# Mutating a nanobody against a bacterial GIY-YIG nuclease family protein

Target sequence: MYYLYVLKSLKDGKLYIGSTSDLRRRLSGHNEGKVQSTKTRTPFKLKYYEAYSAEKDTRRREAALKKDGRVPAQLKKRLSESLQ

Starting nanobody: QVKLEESGGGLVQAGRSLRLSCAASEHFFRSTAIGWFRQAPGKERESVAVIFTSSGYISYADSVKGRFTISRDNAKKTLYLQMNSLKPEDTAVYYCAAYDQFIPDDESWGQGTQVTVSS

Predicted starting complex, target first:
């Protein structure tokens, strides 16, 4: 099982989008400052995730969300209270 | 049922110290993330210090590093915030909060305690 996930930084209020095959280990890594791209942005809250059986589908979803600014806005609209 | 309850706030002169306490139920004290947040008038709530309980990793806001220390007493199920060298910009309502870092909507907040730092 492969996961696309959305974090909110409680330091800067901005989102982070990533993918992983081990969601719990990856989230712990973010919050423990072990992920170089996010180590200065701890702490994080998990706001949303999706699960896929195929890794390629997860990577396509991640790329689409990162590429299109309107896709993150549409996601925020769908999950307005969860992402607050 | 008492979930999270802050105490120890008050009026204090700049440069002085204050210690906040948060009494927590067993359930919230054992959350995977527990910590202190604050909200100043006209500003958004911000994280001050958070403990990730399985590793013991602590994240501090940059503005409080070296001045504030978060700690826990496991026997009393109490979270502390030692605030040294207080500045007027530390004036805020301080909240104790707990959340599960692995569950999107699992968070709980105390009622808050006012800290006012006079110049």
């Amino acid at each position: 099982m492969y996961y696309l996930y959305v974090l909110k930084s409680l330091k800067d209020g901005k989102l982070y989008i990533g993918s992983t095959s081990d969601l719990r280990r990856r989230l712990s890594g973010h919050n423990e400052g072990k992920v170089q791209s996010t180590k200065t942005r701890t702490p994080f809250k998990l706001k949303y995730y999706e699960a896929y059986s195929a890794e390629k589908d997860t990577r396509r979803r991640e790329a689409a969300l990162k590429k299109d600014g309107r896709v993150p806005a549409q996601l925020k609209k769908r999950l307005s209270e969860s992402l607050q | 049922q008492v979930k999270l309850e802050e105490s120890g706030g008050g009026l204090v002169q700049a440069g002085r110290s204050l210690r906040l306490s948060c009494a927590a139920s067993e359930h919230f004290f054992r959350s995977t993330a527990i910590g202190w947040f604050r909200q100043a008038p006209g500003k958004e709530r911000e994280s001050v210090a958070v403990i990730f309980t399985s590793s013991g990793y602590i994240s501090y806001a940059d503005s409080v590093k070296g001045r504030f220390t978060i700690s826990r007493d496991n026997a009393k199920k109490t979270l502390y915030l030692q605030m040294n060298s207080l500045k007027p910009e530390d004036t805020a309502v301080y909240y104790c909060a707990a959340y599960d870092q692995f569950i999107p909507d699992d968070e709980s907040w105390g009622q808050g305690t006012q800290v006012t730092v006079s110049s």

The target site spans helical R24, L27, S28, N31 and E32, strand residues F44 to Y49, and loop residues L10, K11, G33, T42 and P43. The nanobody meets it with CDR2, CDR3 and some framework. Numbering is sequential along each chain, not an antibody scheme.

Structures and outcomes alike come from computation, with no experiment to confirm them. Each trial mutates the template, the best nanobody so far, and is compared with it.

## Trial 1: I103→V, P104→R

Q: What do these neighboring CDR3 mutations do?

A: Predicted affinity falls sharply, and no reliable complex emerges. I103 only grazes target L46, but P104 rests against target L46, K47 and Y49. Arginine may be repelled by that lysine.

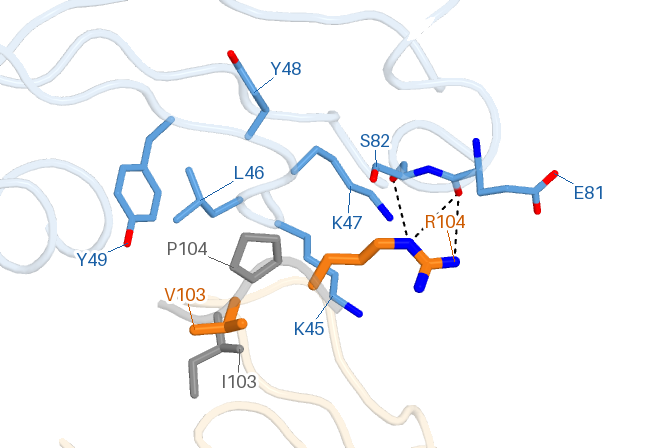
P104→R and I103→V near target K45 to Y49, with old side chains gray, new ones orange and target residues blue. The close-ups each come from a single predicted structure, whose polar contacts are dashed; the text counts only contacts that most of the models share.

## Trial 2: Y57→R, E107→D

Q: How do arginine in CDR2 and a shorter acid in CDR3 fare?

A: The pair scores far below the template, with its placement uncertain. Y57 lies against target N31 and E32, and E107 forms a salt bridge with target K45. Losing the ring or shortening the acid could be responsible.

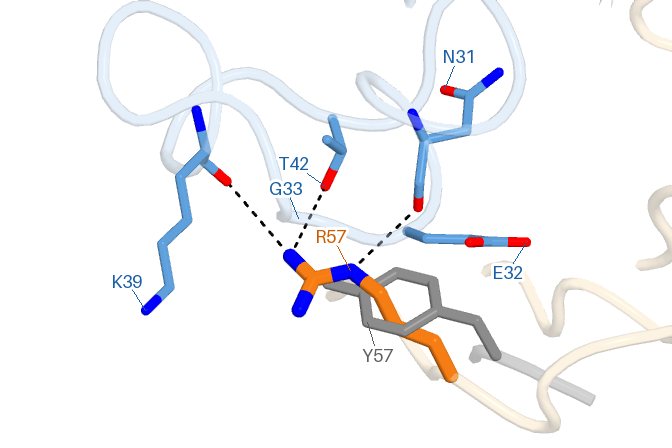
Y57→R near target N31, E32 and G33.

## Trial 3: Y57→I, Y99→V

Q: What if two tyrosines become branched aliphatics?

A: Predicted affinity is much lower, and the model cannot place the binder confidently. CDR3's Y99 contacts target L10 and K45 and hydrogen-bonds to the target's F44 backbone. Valine lacks that reach and hydroxyl, while isoleucine removes the ring at 57.

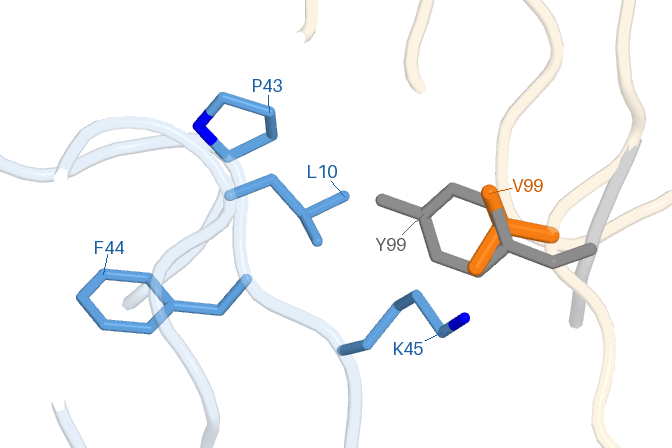
Y99→V laid onto the template's pose, near target L10, F44 and K45.

## Trial 4: F52→H, S55→Y

Q: What follows from histidine and tyrosine in CDR2?

A: Predicted affinity drops steeply, leaving no dependable pose. F52 contacts target N31 and P43, and S55 hydrogen-bonds to target E32. Histidine may be too polar, or tyrosine too bulky.

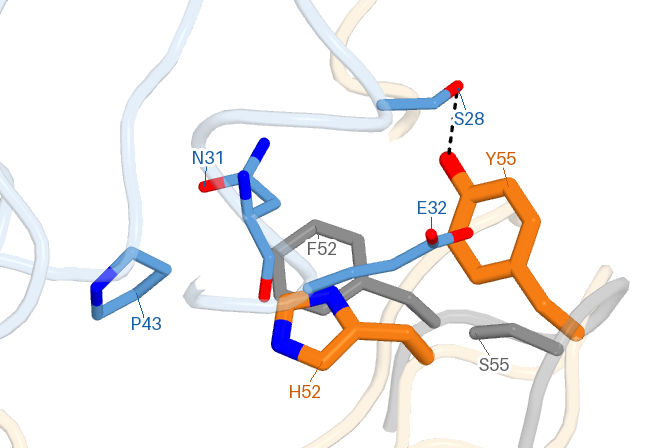
F52→H and S55→Y near target N31, E32 and P43.

## Trial 5: I103→R, P104→L

Q: What about arginine at 103 and leucine at 104?

A: Predicted affinity rises, and this becomes the template. L104 keeps proline's contacts with target L46, K47 and Y49, while R103 brushes target K45 and L46. Leucine may fit this partly hydrophobic patch better, but neither mutation is tested alone.

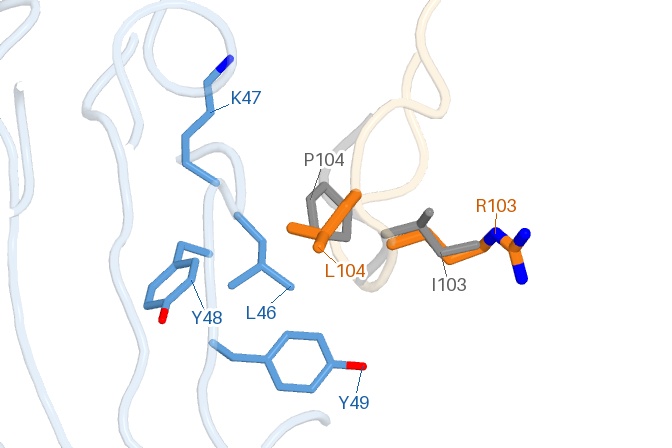
P104→L and I103→R near target L46 to Y49.

## Trial 6: Y99→F, D106→N

Q: What happens when CDR3 gives up a hydroxyl and a charge?

A: The variant scores below the template. F99 still meets target L10 and K45 but loses target F44 and its hydrogen bond, a plausible cause. Position 106 has no steady contact either way. Binder R103 gains a backbone hydrogen bond to target K45, while binder E107 loses its salt bridge there.

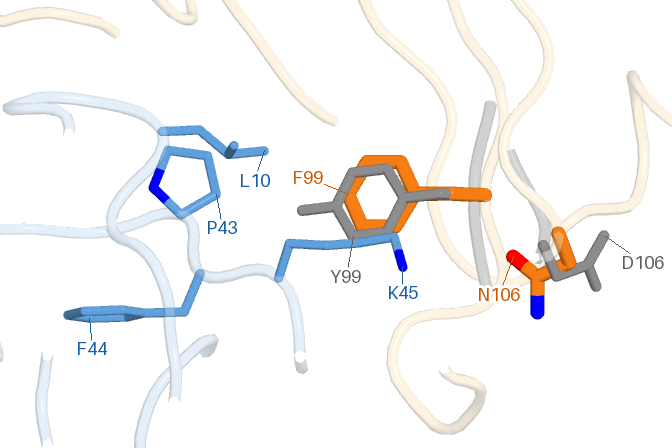
Y99→F and D106→N, with target L10, F44 and K45.

## Trial 7: F102→Y, D106→N

Q: And if CDR3 gains a hydroxyl while losing that charge?

A: Predicted affinity is about level, so the template stays. Y102 retains phenylalanine's contacts with target R24 and L27 and adds a hydrogen bond to target S28, while N106 skims target K45. An extra hydrogen bond need not bring a net gain.

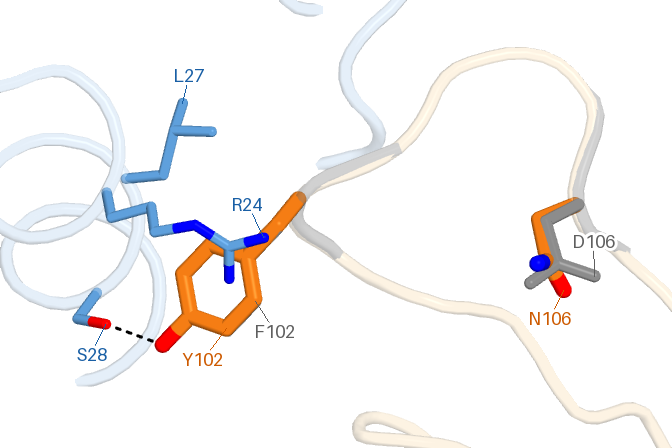
F102→Y and D106→N, with target R24, L27 and S28.

## Trial 8: S59→P, Y99→T

Q: How do proline in CDR2 and threonine in CDR3 compare?

A: Predicted affinity is far lower, with no trustworthy pose. S59 hydrogen-bonds to target T42, including its backbone, and proline has no donor to offer. Threonine has a hydroxyl but is probably too short to reach target F44.

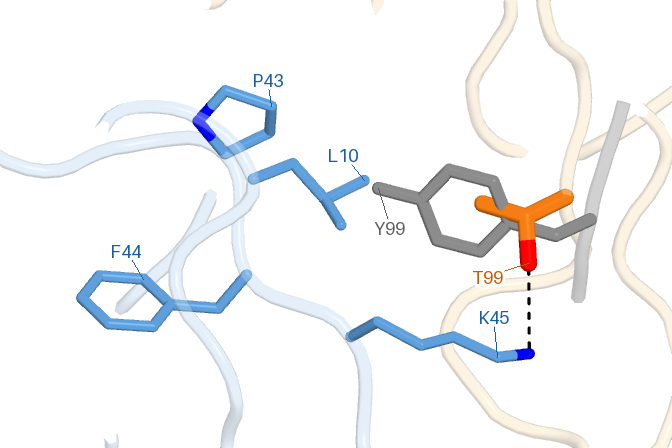
Y99→T near target L10, F44 and K45.

## Trial 9: F52→S, D106→N

Q: What does serine at 52 do alongside asparagine at 106?

A: Predicted affinity falls heavily. S52 gives up target N31 and P43 and only grazes target E32, while N106 brushes target K45. Binder Y57 and Q101 gain contacts, but hydrogen bonds vanish from binder S55 to target E32 and from binder S59 and Y99 to the target backbone. F52's ring may brace this network.

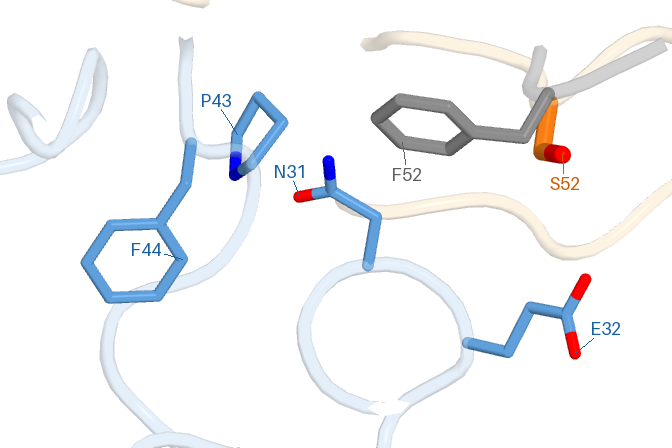
F52→S near target N31, E32 and P43.

## Trial 10: F52→S, L104→I

Q: What if that serine comes with isoleucine at 104?

A: This scores well below the template. I104 gains a backbone hydrogen bond to target K45 but loses target Y49. The same hydrogen bonds disappear as in trial 9, pointing toward the shared F52→S.

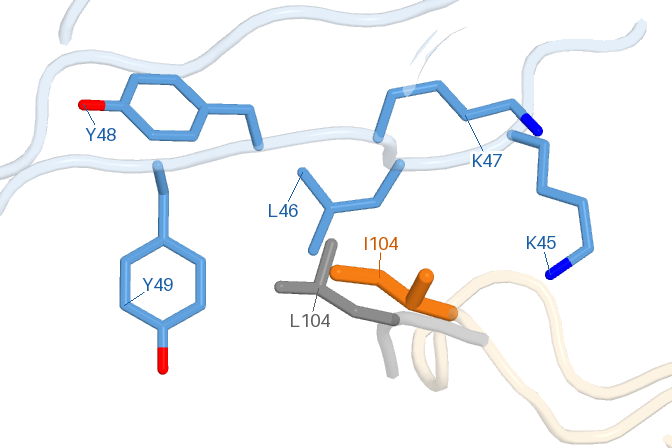
L104→I near target K45 to Y49.

## Trial 11: Y57→Q, L104→F

Q: What comes of removing one ring and adding another?

A: Predicted affinity is much lower, and the complex is uncertain. Glutamine lacks tyrosine's flat face for target N31 and E32, and phenylalanine could crowd target L46, K47 and Y49.

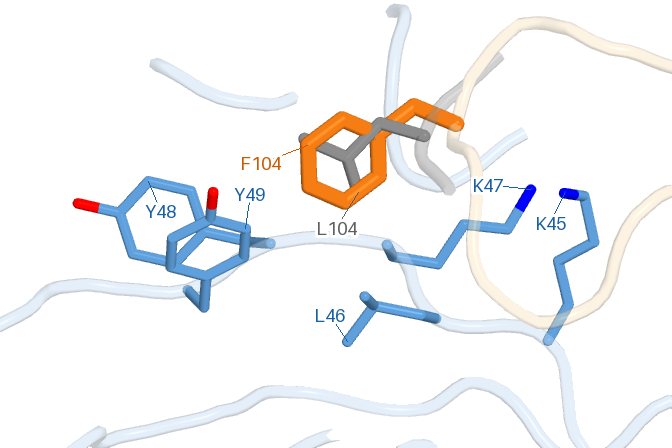
L104→F near target K45 to Y49.

## Trial 12: F52→I, Q101→E

Q: How do isoleucine in CDR2 and glutamate in CDR3 fare?

A: Predicted affinity falls a long way. E101 keeps glutamine's hydrogen bond to target N31, and adds packing on target L27 and N31 and a backbone bond with target L46. However, I52 loses target P43, and binder Y99 loses its bond to target F44. Hydrophobicity alone may not replace F52's ring.

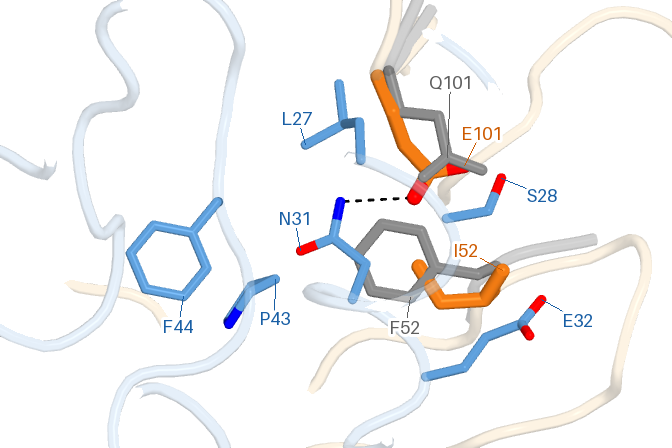
Q101→E and F52→I near target L27, N31 and P43.

## Trial 13: Y57→D, F102→L

Q: What if aspartate and leucine replace two aromatics?

A: The design scores far below the template and has no convincing pose. Aspartate may be repelled by target E32, and leucine may cover target R24 and L27 less well than a ring.

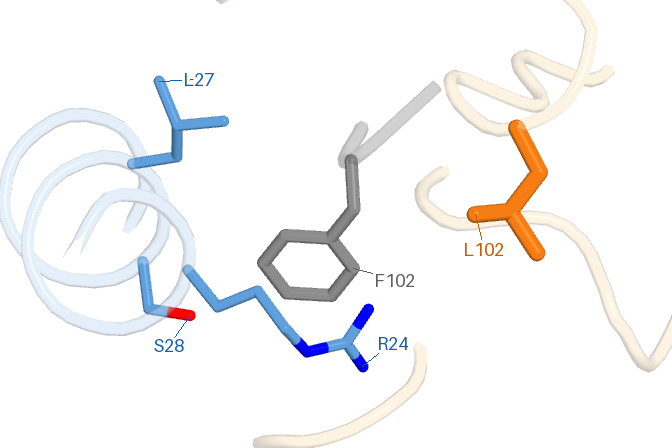
F102→L laid onto the template's pose, near target R24, L27 and S28.

## Trial 14: D105→G, D106→E

Q: What happens when CDR3's adjacent aspartates change?

A: Predicted affinity is higher, and both mutations enter the template. D105 only grazes target K45, whereas G105 makes a backbone hydrogen bond to it, perhaps helped by glycine's flexibility. Binder L104 adds target Y48, E106 has no steady contact, and binder E107 loses its salt bridge to target K45.

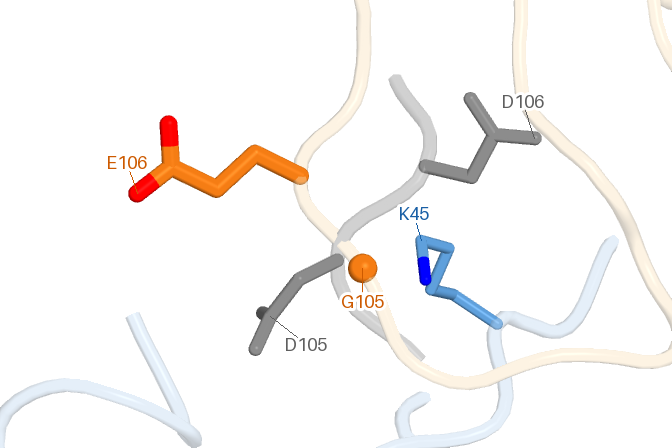
D105→G and D106→E near target K45.

## Trial 15: V50→L, S55→G

Q: What if one CDR2 side chain grows and another disappears?

A: Predicted affinity drops markedly. L50 touches target P43 as valine does, but G55 loses serine's hydrogen bond to target E32. Binder S47, Y57 and S59 lose interactions with target L10, N31 and the T42 backbone, respectively, suggesting a wider shift.

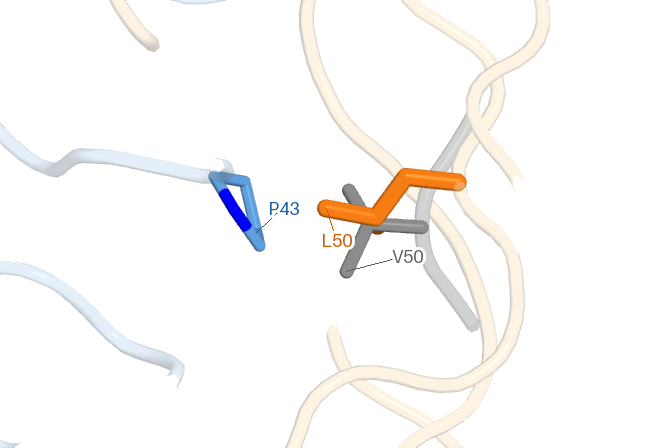
V50→L beside target P43.

## Trial 16: S55→W, Y57→E

Q: How do tryptophan and glutamate in CDR2 compare?

A: Predicted affinity is far lower, with no settled placement. Both original residues touch target E32. Tryptophan may crowd it, and glutamate brings a like charge close by.

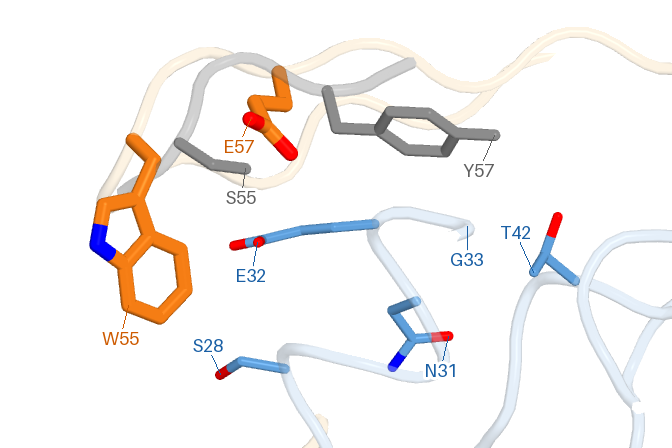
Y57→E and S55→W near target N31, E32 and G33.

## Trial 17: F28→L, E107→S

Q: What do leucine in CDR1 and serine in CDR3 do?

A: Predicted affinity rises, making this the template. Binder position 28 has no steady target contact before or after. E107, by now salt-bridged to target K47 and resting on target K45, becomes a serine that merely brushes the lysine at 45. These contacts do not explain the gain.

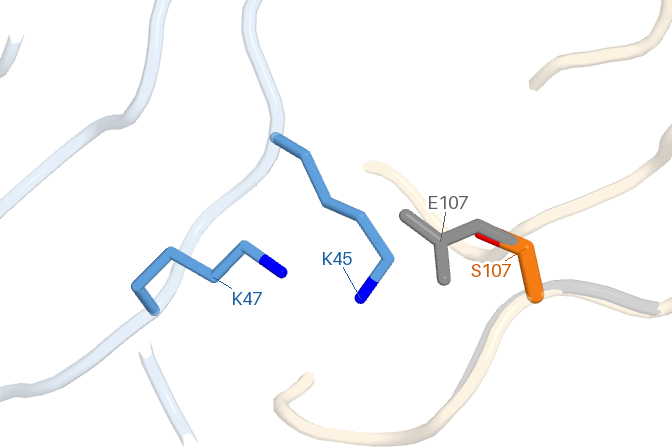
E107→S near target K45 and K47.

## The resulting design

The best design carries F28→L, I103→R, P104→L, D105→G, D106→E and E107→S. It scores far above the start, and its modelled interface is confident.

Final nanobody: QVKLEESGGGLVQAGRSLRLSCAASEHLFRSTAIGWFRQAPGKERESVAVIFTSSGYISYADSVKGRFTISRDNAKKTLYLQMNSLKPEDTAVYYCAAYDQFRLGESSWGQGTQVTVSS

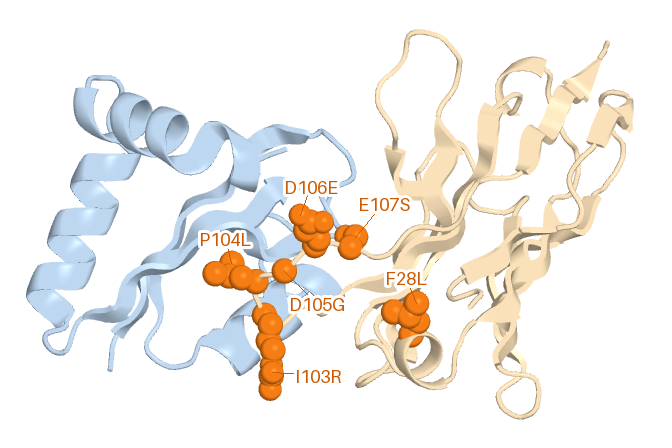
The final complex, target pale blue and binder pale orange, with side chains that differ from the start as orange spheres.

## What this target wants from a binder

Mutations come in pairs throughout, so single-position preferences are inferences. In CDR2, the predictions favor aromatic F52 against target N31 and P43, aromatic Y57 against target N31 and E32, and small hydroxyl side chains at 55 and 59 for target E32 and T42. Binder V50 covers target P43, framework F37 and S47 meet target L10, and framework D62 pairs with target K11.

In CDR3, they favor tyrosine at 99 for the target's F44 backbone, glutamine at 101 for target N31, and phenylalanine or tyrosine at 102 for target R24 and L27. Leucine at 104 suits target L46 to Y49, and glycine at 105 offers its backbone to target K45. The salt bridge from binder 107 appears dispensable.

The predictions discourage replacing F52, Y57 or Y99, putting glycine or a large ring at 55, and placing acids beside target E32. Every gain comes from mutations at binder 103 to 107, once accompanied by F28→L, with CDR2 left intact.